# Tuning a minibinder against a Type II methyltransferase

The surface this binder covers on its target, a Type II methyltransferase, is mostly helical, with a few loops and a mix of charged and nonpolar side chains. Nothing here is measured in a lab: both the structures and the effects of mutations are computational predictions.

Target sequence: MKELTGETDDEYNVHCNLPINNIICSEASKLLKTFPNNCIDLVVTSPPYDNLRDYKGYSFDFKSIAKELFRVIKEGGVVVWVVADATIDGSETGTSFKQALHFKEIGFNLYDTMIYRRLGMRFPESSRYYPCFEFMFVLSKGKPKTINLIKDRKNITVGQKLARKSQDRNKDGELKPNSAYRLDKNRRILSYGVRWNIWEYHTGGVGKSYKEPFVSKHPAVFPEKLAEDHIKSWSNEEDIVLDPMCGSGTTCKMALKNNRKFIGIDISEEYCEIARRRLKPFLEQRKLI

Starting minibinder, 63 residues: MTLEELVKLVANLPKEDQKILARFIKKKGYTAEQVFQTMAENGFGGDEQLRQAVEEVYAEPDQ

This is the structural model for those sequences.
Amino acid sequence: MKELTGETDDEYNVHCNLPINNIICSEASKLLKTFPNNCIDLVVTSPPYDNLRDYKGYSFDFKSIAKELFRVIKEGGVVVWVVADATIDGSETGTSFKQALHFKEIGFNLYDTMIYRRLGMRFPESSRYYPCFEFMFVLSKGKPKTINLIKDRKNITVGQKLARKSQDRNKDGELKPNSAYRLDKNRRILSYGVRWNIWEYHTGGVGKSYKEPFVSKHPAVFPEKLAEDHIKSWSNEEDIVLDPMCGSGTTCKMALKNNRKFIGIDISEEYCEIARRRLKPFLEQRKLI
Amino acid sequence: MTLEELVKLVANLPKEDQKILARFIKKKGYTAEQVFQTMAENGFGGDEQLRQAVEEVYAEPDQ
């Protein structure tokens, strides 16, 4: 198959050459090298935990993947990089910080350093405060083209009149619920503001007690609502969402359920099979329409 | 992946995906007893939602 560089017909058919709505078992940088420049709208991914990917002979080449991500992301596109550091010999690895800075070195803006606060799990420590968060680095190629901020932070001001025009007209210029909330017969001044950049999600069942209280950080365990919220924030329907280390396919599932196109990549054949099984019902429904 | 890794994965998936992954585990040749033992060994013995999903899958005829 011919690469999409240097030929007019291939340029006209760039989307037709991408593995849209598929899970591909491959090393990520190898497959991404076959993609044209500026073809992906959004990446939402959680890279391998510092010490887990080596147990089956797999390795994670961060710099090669980061380079290809910068190339394939469109101008105005966003990469959401969900990470935390392991603690080895009493010291955090610092890998997340090194990765964020490397993304800046190769040309990304570090648009926002966001926090994913894990709810409902306890990681007991005898000599450290209990860890309760991961980073969600929001990286952009230029200024983000798509910004759909979530407005679910309640602003309860008793007795205040409905005089706030910015709330009535939706600050994003869209016809969205802010004006509808002003008309709520039970909450005349209740409105919703833009979310803080600390997002809270449950990572497991309430009251679970695990021998290993920190379940693997591999993408297979990261919350569906986390992926969905980023997909809605940084993309529109029909945009292409990539997860180059998709694990069990959470990002790809949420993209599909929200009428985005997806591409999923994972080096593990078993993870790819699991992801395909999870996605199959939703892909079949889409074909019927 | 080992059965232990698969059980940890399925325990952390949403309810709608748990049956799908339990079918994957069953198709790999593991018995329900092996799955329940692995759940108990890894702290999921009290996870009634997961137990029910596994029971329902293993009661299914030929999938």
């Amino acid at each position: 198959m011919k690469e999409l560089t240097g030929e007019t017909d291939d340029e006209y058919n760039v989307h037709c050459n991408l593995p849209i709505n598929n899970i591909i078992c491959s090393e990520a940088s190898k497959l991404l090298k076959t993609f044209p420049n500026n073809c992906i709208d959004l990446v939402v991914t959680s890279p391998p935990y510092d010490n887990l990917r080596d147990y089956k002979g797999y390795s994670f080449d961060f710099k090669s993947i980061a380079k290809e991500l910068f190339r394939v992301i469109k101008e105005g596109g966003v990469v959401v990089w969900v990470v935390a550091d392991a603690t080895i010999d009493g010291s955090e690895t610092g890998t997340s910080f090194k990765q964020a800075l490397h993304f800046k070195e190769i040309g990304f803006n570090l648009y926002d350093t966001m926090i994913y606060r894990r709810l409902g799990m306890r990681f007991p420590e005898s000599s450290r405060y209990y860890p309760c968060f991961e980073f969600m680095f929001v990286l952009s190629k230029g200024k983000p083209k798509t910004i759909n901020l979530i407005k679910d932070r309640k602003n309860i001001t008793v007795g205040q009149k409905l005089a706030r025009k910015s709330q009535d007209r939706n600050k994003d210029g869209e016809l969205k619920p802010n004006s509808a909330y002003r008309l709520d017969k039970n909450r005349r001044i209740l409105s919703y503001g833009v979310r803080w950049n600390i997002w809270e999600y449950h990572t497991g069942g309430v009251g679970k007690s695990y021998k290993e209280p920190f379940v693997s950080k591999h993408p297979a365990v990261f919350p569906e609502k986390l992926a969905e919220d980023h997909i809605k924030s940084w993309s529109n329907e029909e945009d292409i969402v990539l997860d180059p280390m998709c694990g069990s396919g959470t990002t790809c599932k949420m993209a599909l359920k929200n009428n985005r196109k997806f591409i999923g990549i994972d080096i593990s054949e078993e993870y790819c099979e699991i992801a395909r099984r999870r996605l199959k019902p939703f892909l079949e429904q889409r074909k019927l329409i | 992946m080992t059965l232990e890794e698969l059980v940890k994965l399925v325990a952390n998936l949403p309810k709608e995906d748990q049956k799908i992954l339990a079918r994957f585990i069953k198709k790999k040749g593991y018995t329900a007893e092996q799955v329940f033992q692995t759940m108990a060994e890894n702290g999921f013995g009290g996870d009634e939602q997961l137990r029910q999903a596994v029971e329902e899958v293993y009661a299914e005829p030929d999938q």

Each variant mutates the working design, meaning the best binder so far, and is compared with it.

Variant 1. Is glutamine in place of Leu9 harmful or helpful? This leucine, in the binder's first helix, rests against target Ser248. Result: very harmful, the prediction suggests. No reliable binding pose emerges, probably because a polar amide suits this spot poorly.

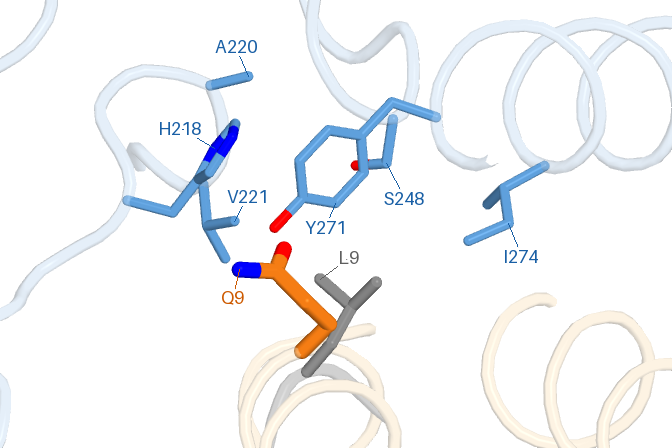
Glutamine (orange) in place of binder Leu9 (gray), with target residues including Ser248 and Tyr271 in blue. Only one of the repeated predictions is pictured each time, with dashes for its possible hydrogen bonds; only those that persist from model to model count as bonds in the text.

Variant 2. Do alanine in place of Asn12 and glutamate in place of Arg23 improve the fit? Asn12, in helix 1, touches target Val221; Arg23, in helix 2, has no steady target contact. Result: yes, predicted binding improves, and both mutations are kept. Ala12 still touches Val221 and makes a backbone-to-backbone hydrogen bond with target Gly205. A smaller side chain may allow a closer approach, but neither mutation can be credited alone.

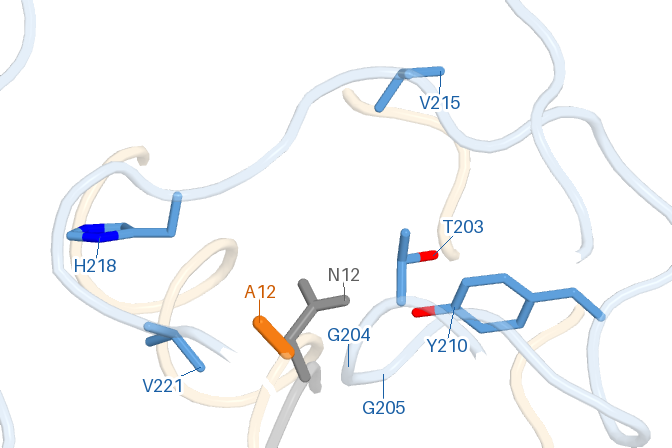
Alanine in place of binder Asn12, with target Gly205 and Val221.

Variant 3. Does tyrosine in place of Phe24 leave less affinity than the working design has? This helix 2 ring lies against target Glu273, Ile274 and Arg277. Result: no, predicted affinity is about the same, so Phe24 stays. Tyrosine hydrogen-bonds to target Glu270 but loses contact with Glu273, perhaps an even trade.

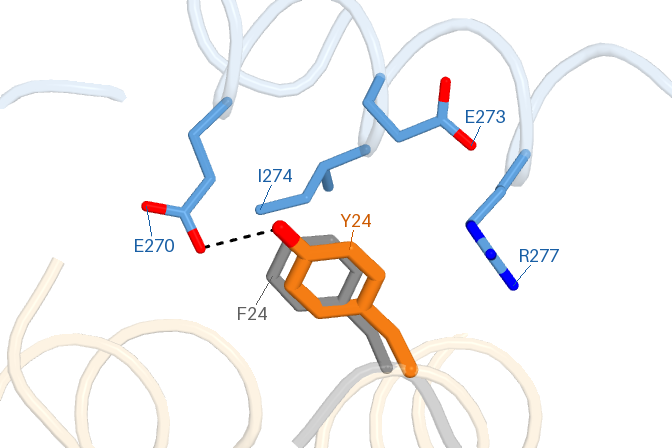
Tyrosine in place of binder Phe24, with target Glu270, Glu273, Ile274 and Arg277.

Variant 4. Is leucine in place of Lys28 harmful or helpful? This helix 2 lysine forms a salt bridge with target Glu270. Result: very harmful, as modelled. The binder cannot be placed with confidence, plausibly because leucine has no charge to pair with the glutamate.

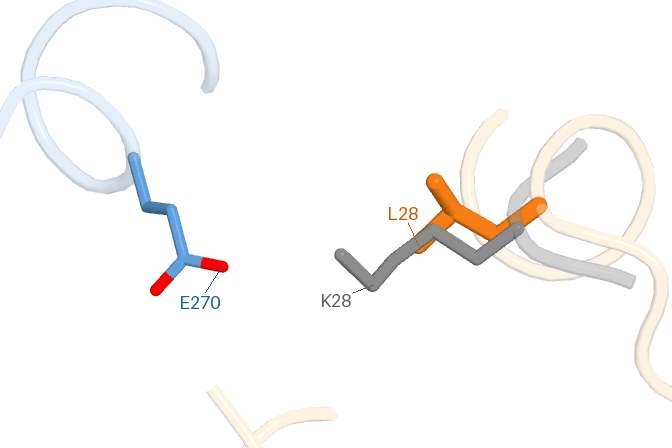
Leucine in place of binder Lys28, with target Glu270.

Variant 5. Does isoleucine in place of Gln49 improve complementarity? Gln49 sits in helix 4, without lasting target contact. Result: no, predicted binding worsens. Isoleucine finds no steady partner either, and the binder's pose shifts. The contacts do not explain the loss.

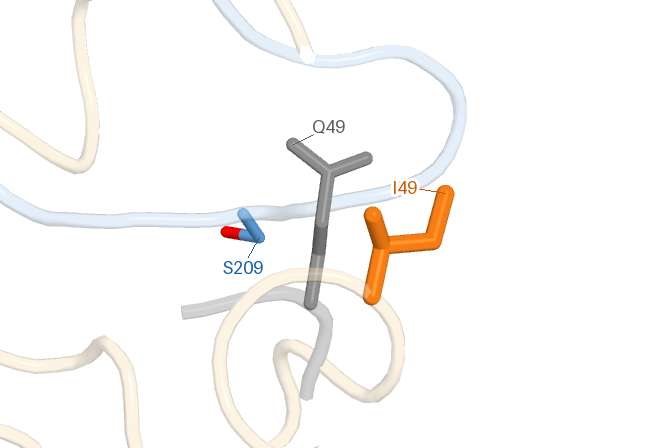
Isoleucine in place of binder Gln49, with target Ser209.

Variant 6. Does the variant with glutamate in place of Lys27 retain less affinity? This helix 2 lysine sits near target Arg277, another positive charge. Result: no, it is predicted to hold more, and becomes the working design. Glu27 forms a salt bridge with Arg277, so the gain likely comes from turning repulsion into attraction.

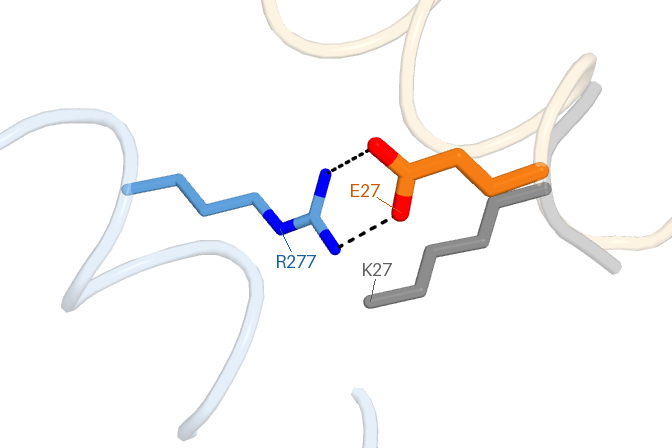
Glutamate in place of binder Lys27, with target Arg277.

Variant 7. Is tyrosine in place of Glu16 harmful or helpful? This helix 2 glutamate pairs with target Lys253 and Lys257, though it also lies near the target's like-charged Glu224. Result: very harmful, by the computation. Tyrosine makes no stable contact, suggesting that the salt bridges outweigh any repulsion from Glu224.

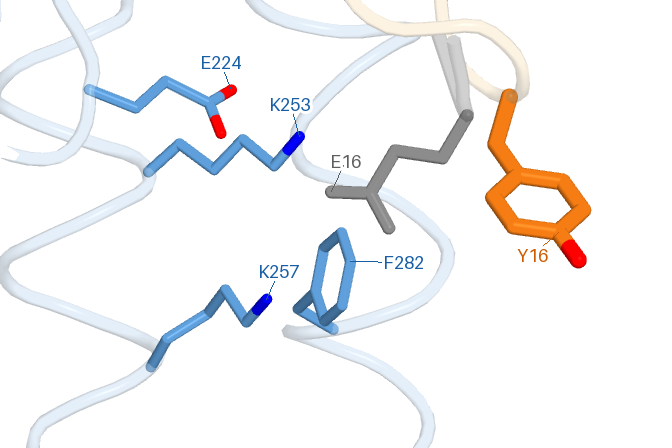
Tyrosine in place of binder Glu16, with target Glu224, Lys253 and Lys257.

Variant 8. Does leucine in place of Ala12 improve the fit? The alanine touches target Val221. Result: no, predicted binding is essentially unchanged, and Ala12 stays. Leucine keeps that contact, and both it and binder Lys8 reach target Phe214. Binder Glu16 loses its bridge to target Lys257, which may cancel the added packing.

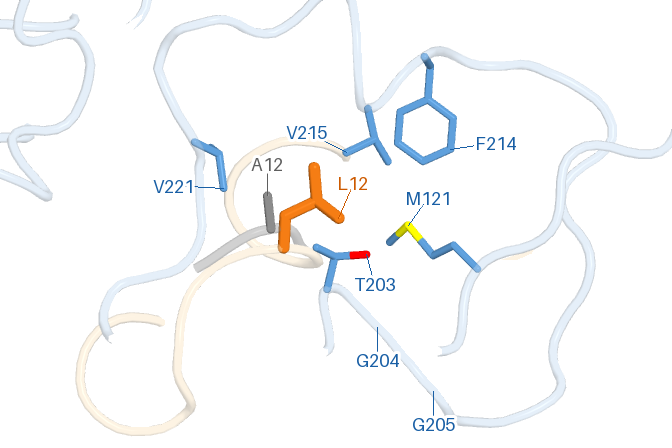
Leucine in place of binder Ala12, with target Phe214 and Val221.

Variant 9. Do tyrosine in place of Asp17 and valine in place of Lys28 leave less affinity? Asp17, in helix 2, bridges to target Lys253 and Arg278, close to target Glu224; Lys28 pairs with target Glu270. Result: yes, far less is predicted. No dependable pose appears, probably because salt bridges go at both positions. Losing Lys28 is already damaging in variant 4, so Asp17's share is unknown.

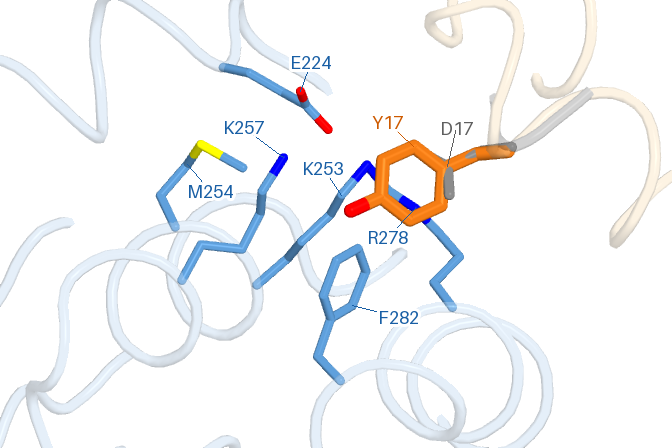
Tyrosine in place of binder Asp17, overlaid on the earlier design's pose, with target Glu224, Lys253 and Arg278.

Variant 10. Is lysine in place of Leu9 harmful or helpful? In the working design, this leucine leans on target Tyr271. Result: very harmful, according to the prediction. As with glutamine, no convincing pose is found, which suggests the position needs a nonpolar side chain.

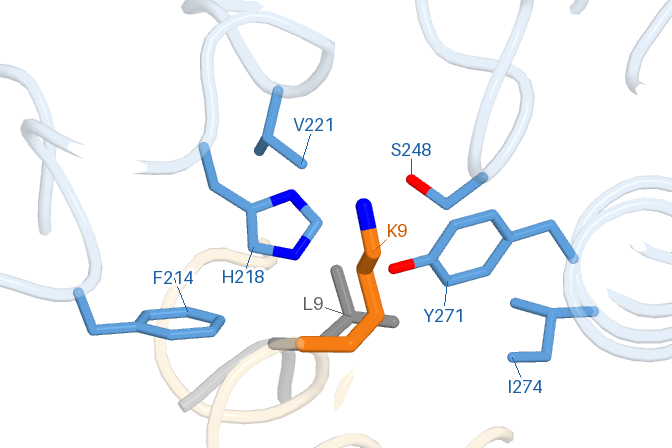
Lysine in place of binder Leu9, with target Val221, Ser248 and Tyr271.

Variant 11. Does aspartate in place of Glu27 improve complementarity? The glutamate pairs with target Arg277. Result: no, computed binding is about level, and Glu27 stays. The pose shifts but aspartate keeps the salt bridge, so charge seems to matter more here than length.

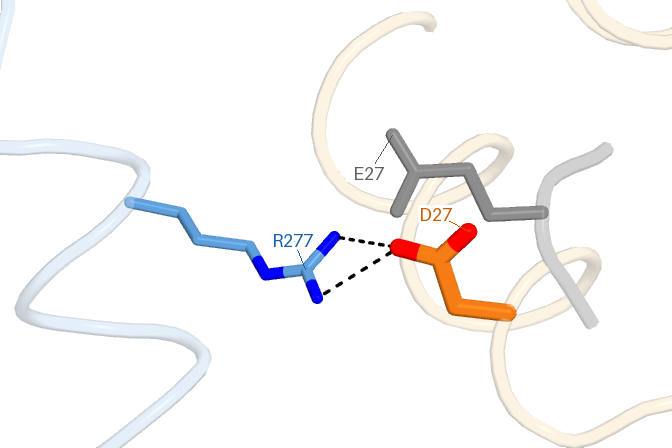
Aspartate in place of binder Glu27, with target Arg277.

Variant 12. Do glutamine in place of Met1 and glutamate in place of Phe24 leave less affinity? Met1, in the opening loop, touches target Glu270 and Tyr271, its backbone hydrogen-bonding to the former; Phe24 covers target Glu273, Ile274 and Arg277. Result: yes, expected affinity falls sharply. No trustworthy pose remains. Glutamate may sacrifice the ring's packing and repel nearby target acids, but the two mutations' effects cannot be separated.

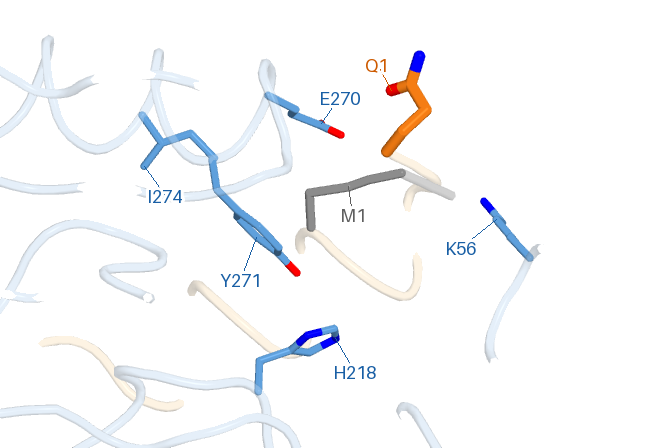
Glutamine in place of binder Met1, with target Glu270 and Tyr271.

Variant 13. Is valine in place of Leu21 harmful or helpful? This helix 2 leucine sits against target Ile274. Result: helpful, the prediction suggests, and valine joins the working design. It only grazes Ile274, while binder Leu13 loses contact with target Arg278 and binder Glu16 its bridge to target Lys257. These losses leave the gain unexplained.

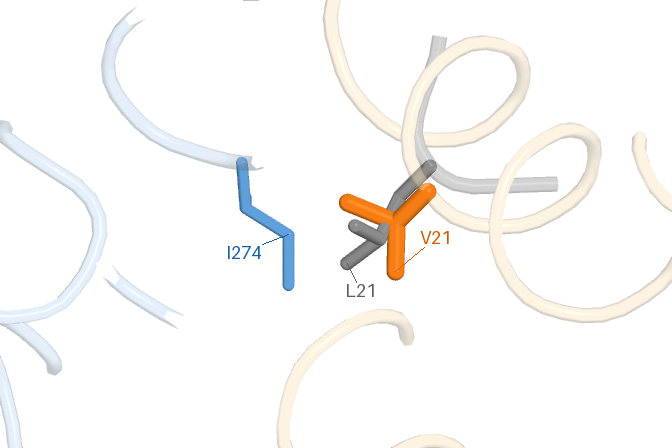
Valine in place of binder Leu21, with target Ile274.

Variant 14. Does isoleucine in place of Asn42 improve the fit? This helix 3 asparagine just brushes target Tyr210 and Glu212. Result: no, modelled binding hardly changes, and Asn42 stays. Isoleucine has no consistent target contact, though binder Leu13 again meets target Arg278. Position 42 looks peripheral.

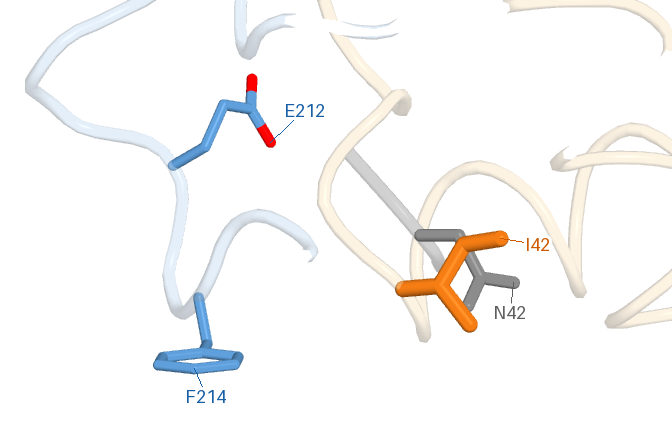
Isoleucine in place of binder Asn42, with target Glu212 and Phe214.

Variant 15. Do isoleucine in place of Lys8 and valine in place of Ile20 leave less affinity? Lys8, in helix 1, skims target Glu212; Ile20, in helix 2, rests on target Arg277 and Arg278. Result: no, predicted affinity is similar, and neither is kept. Ile8 meets target Phe214, Val20 holds only Arg277, and binder Leu13 picks up Arg278. Gains and losses may balance.

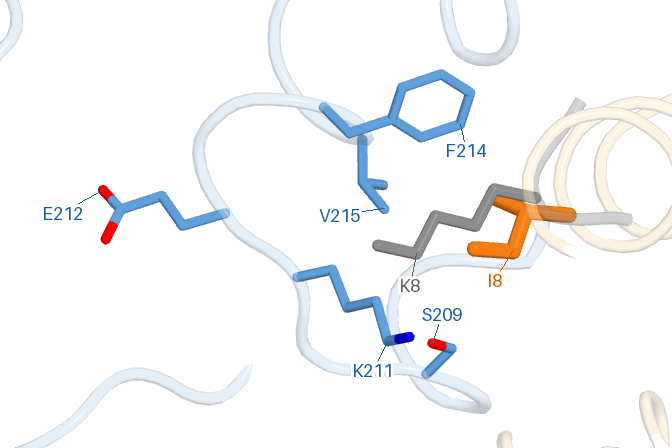
Isoleucine in place of binder Lys8, with target Glu212 and Phe214.

Variant 16. Is leucine in place of Asp47 harmful or helpful? This loop aspartate has no regular partner on the target. Result: neither, as modelled, so Asp47 stays. Leucine reaches target Val206, a contact perhaps too marginal to matter.

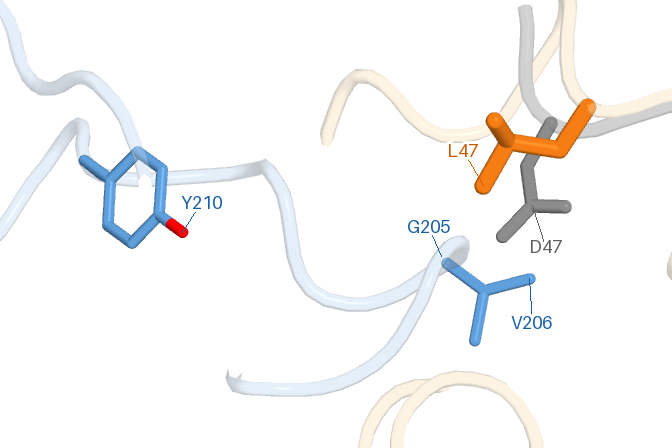
Leucine in place of binder Asp47, with target Gly205, Val206 and Tyr210.

The best design overall is variant 13, carrying alanine in place of Asn12, valine in place of Leu21, glutamate in place of Arg23 and glutamate in place of Lys27. It ranks far above the start, and its interface is predicted with confidence.

Final sequence: MTLEELVKLVAALPKEDQKIVAEFIKEKGYTAEQVFQTMAENGFGGDEQLRQAVEEVYAEPDQ

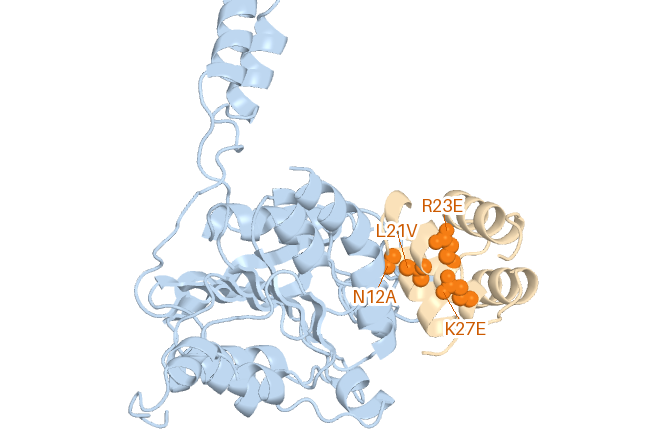
The final complex, target in pale blue and binder in pale orange, with side chains that differ from the start as orange spheres.

The predictions favor a binder whose second helix matches the target's charges. Binder Glu16 and Asp17 face target Lys253, with Asp17 also reaching target Arg278. Binder position 27 does well with either acid opposite target Arg277, while position 28 calls for a positive charge opposite target Glu270. In the final model, binder Glu5 also pairs with target Lys56, though no variant tests it.

They also favor nonpolar packing: binder Leu9 against target Ser248 and Tyr271, and an aromatic ring at binder position 24 over target Ile274 and Arg277. Alanine or leucine serves at binder position 12, and valine is preferred to leucine at 21. Adding hydrophobic side chains at 8, 42 or 47 brings no computed gain in the variants tried. The changes to avoid, by these predictions, are polar or charged residues at 9, uncharged replacements at 16 or 28, isoleucine at 49, and the combination of glutamine at 1 with glutamate at 24.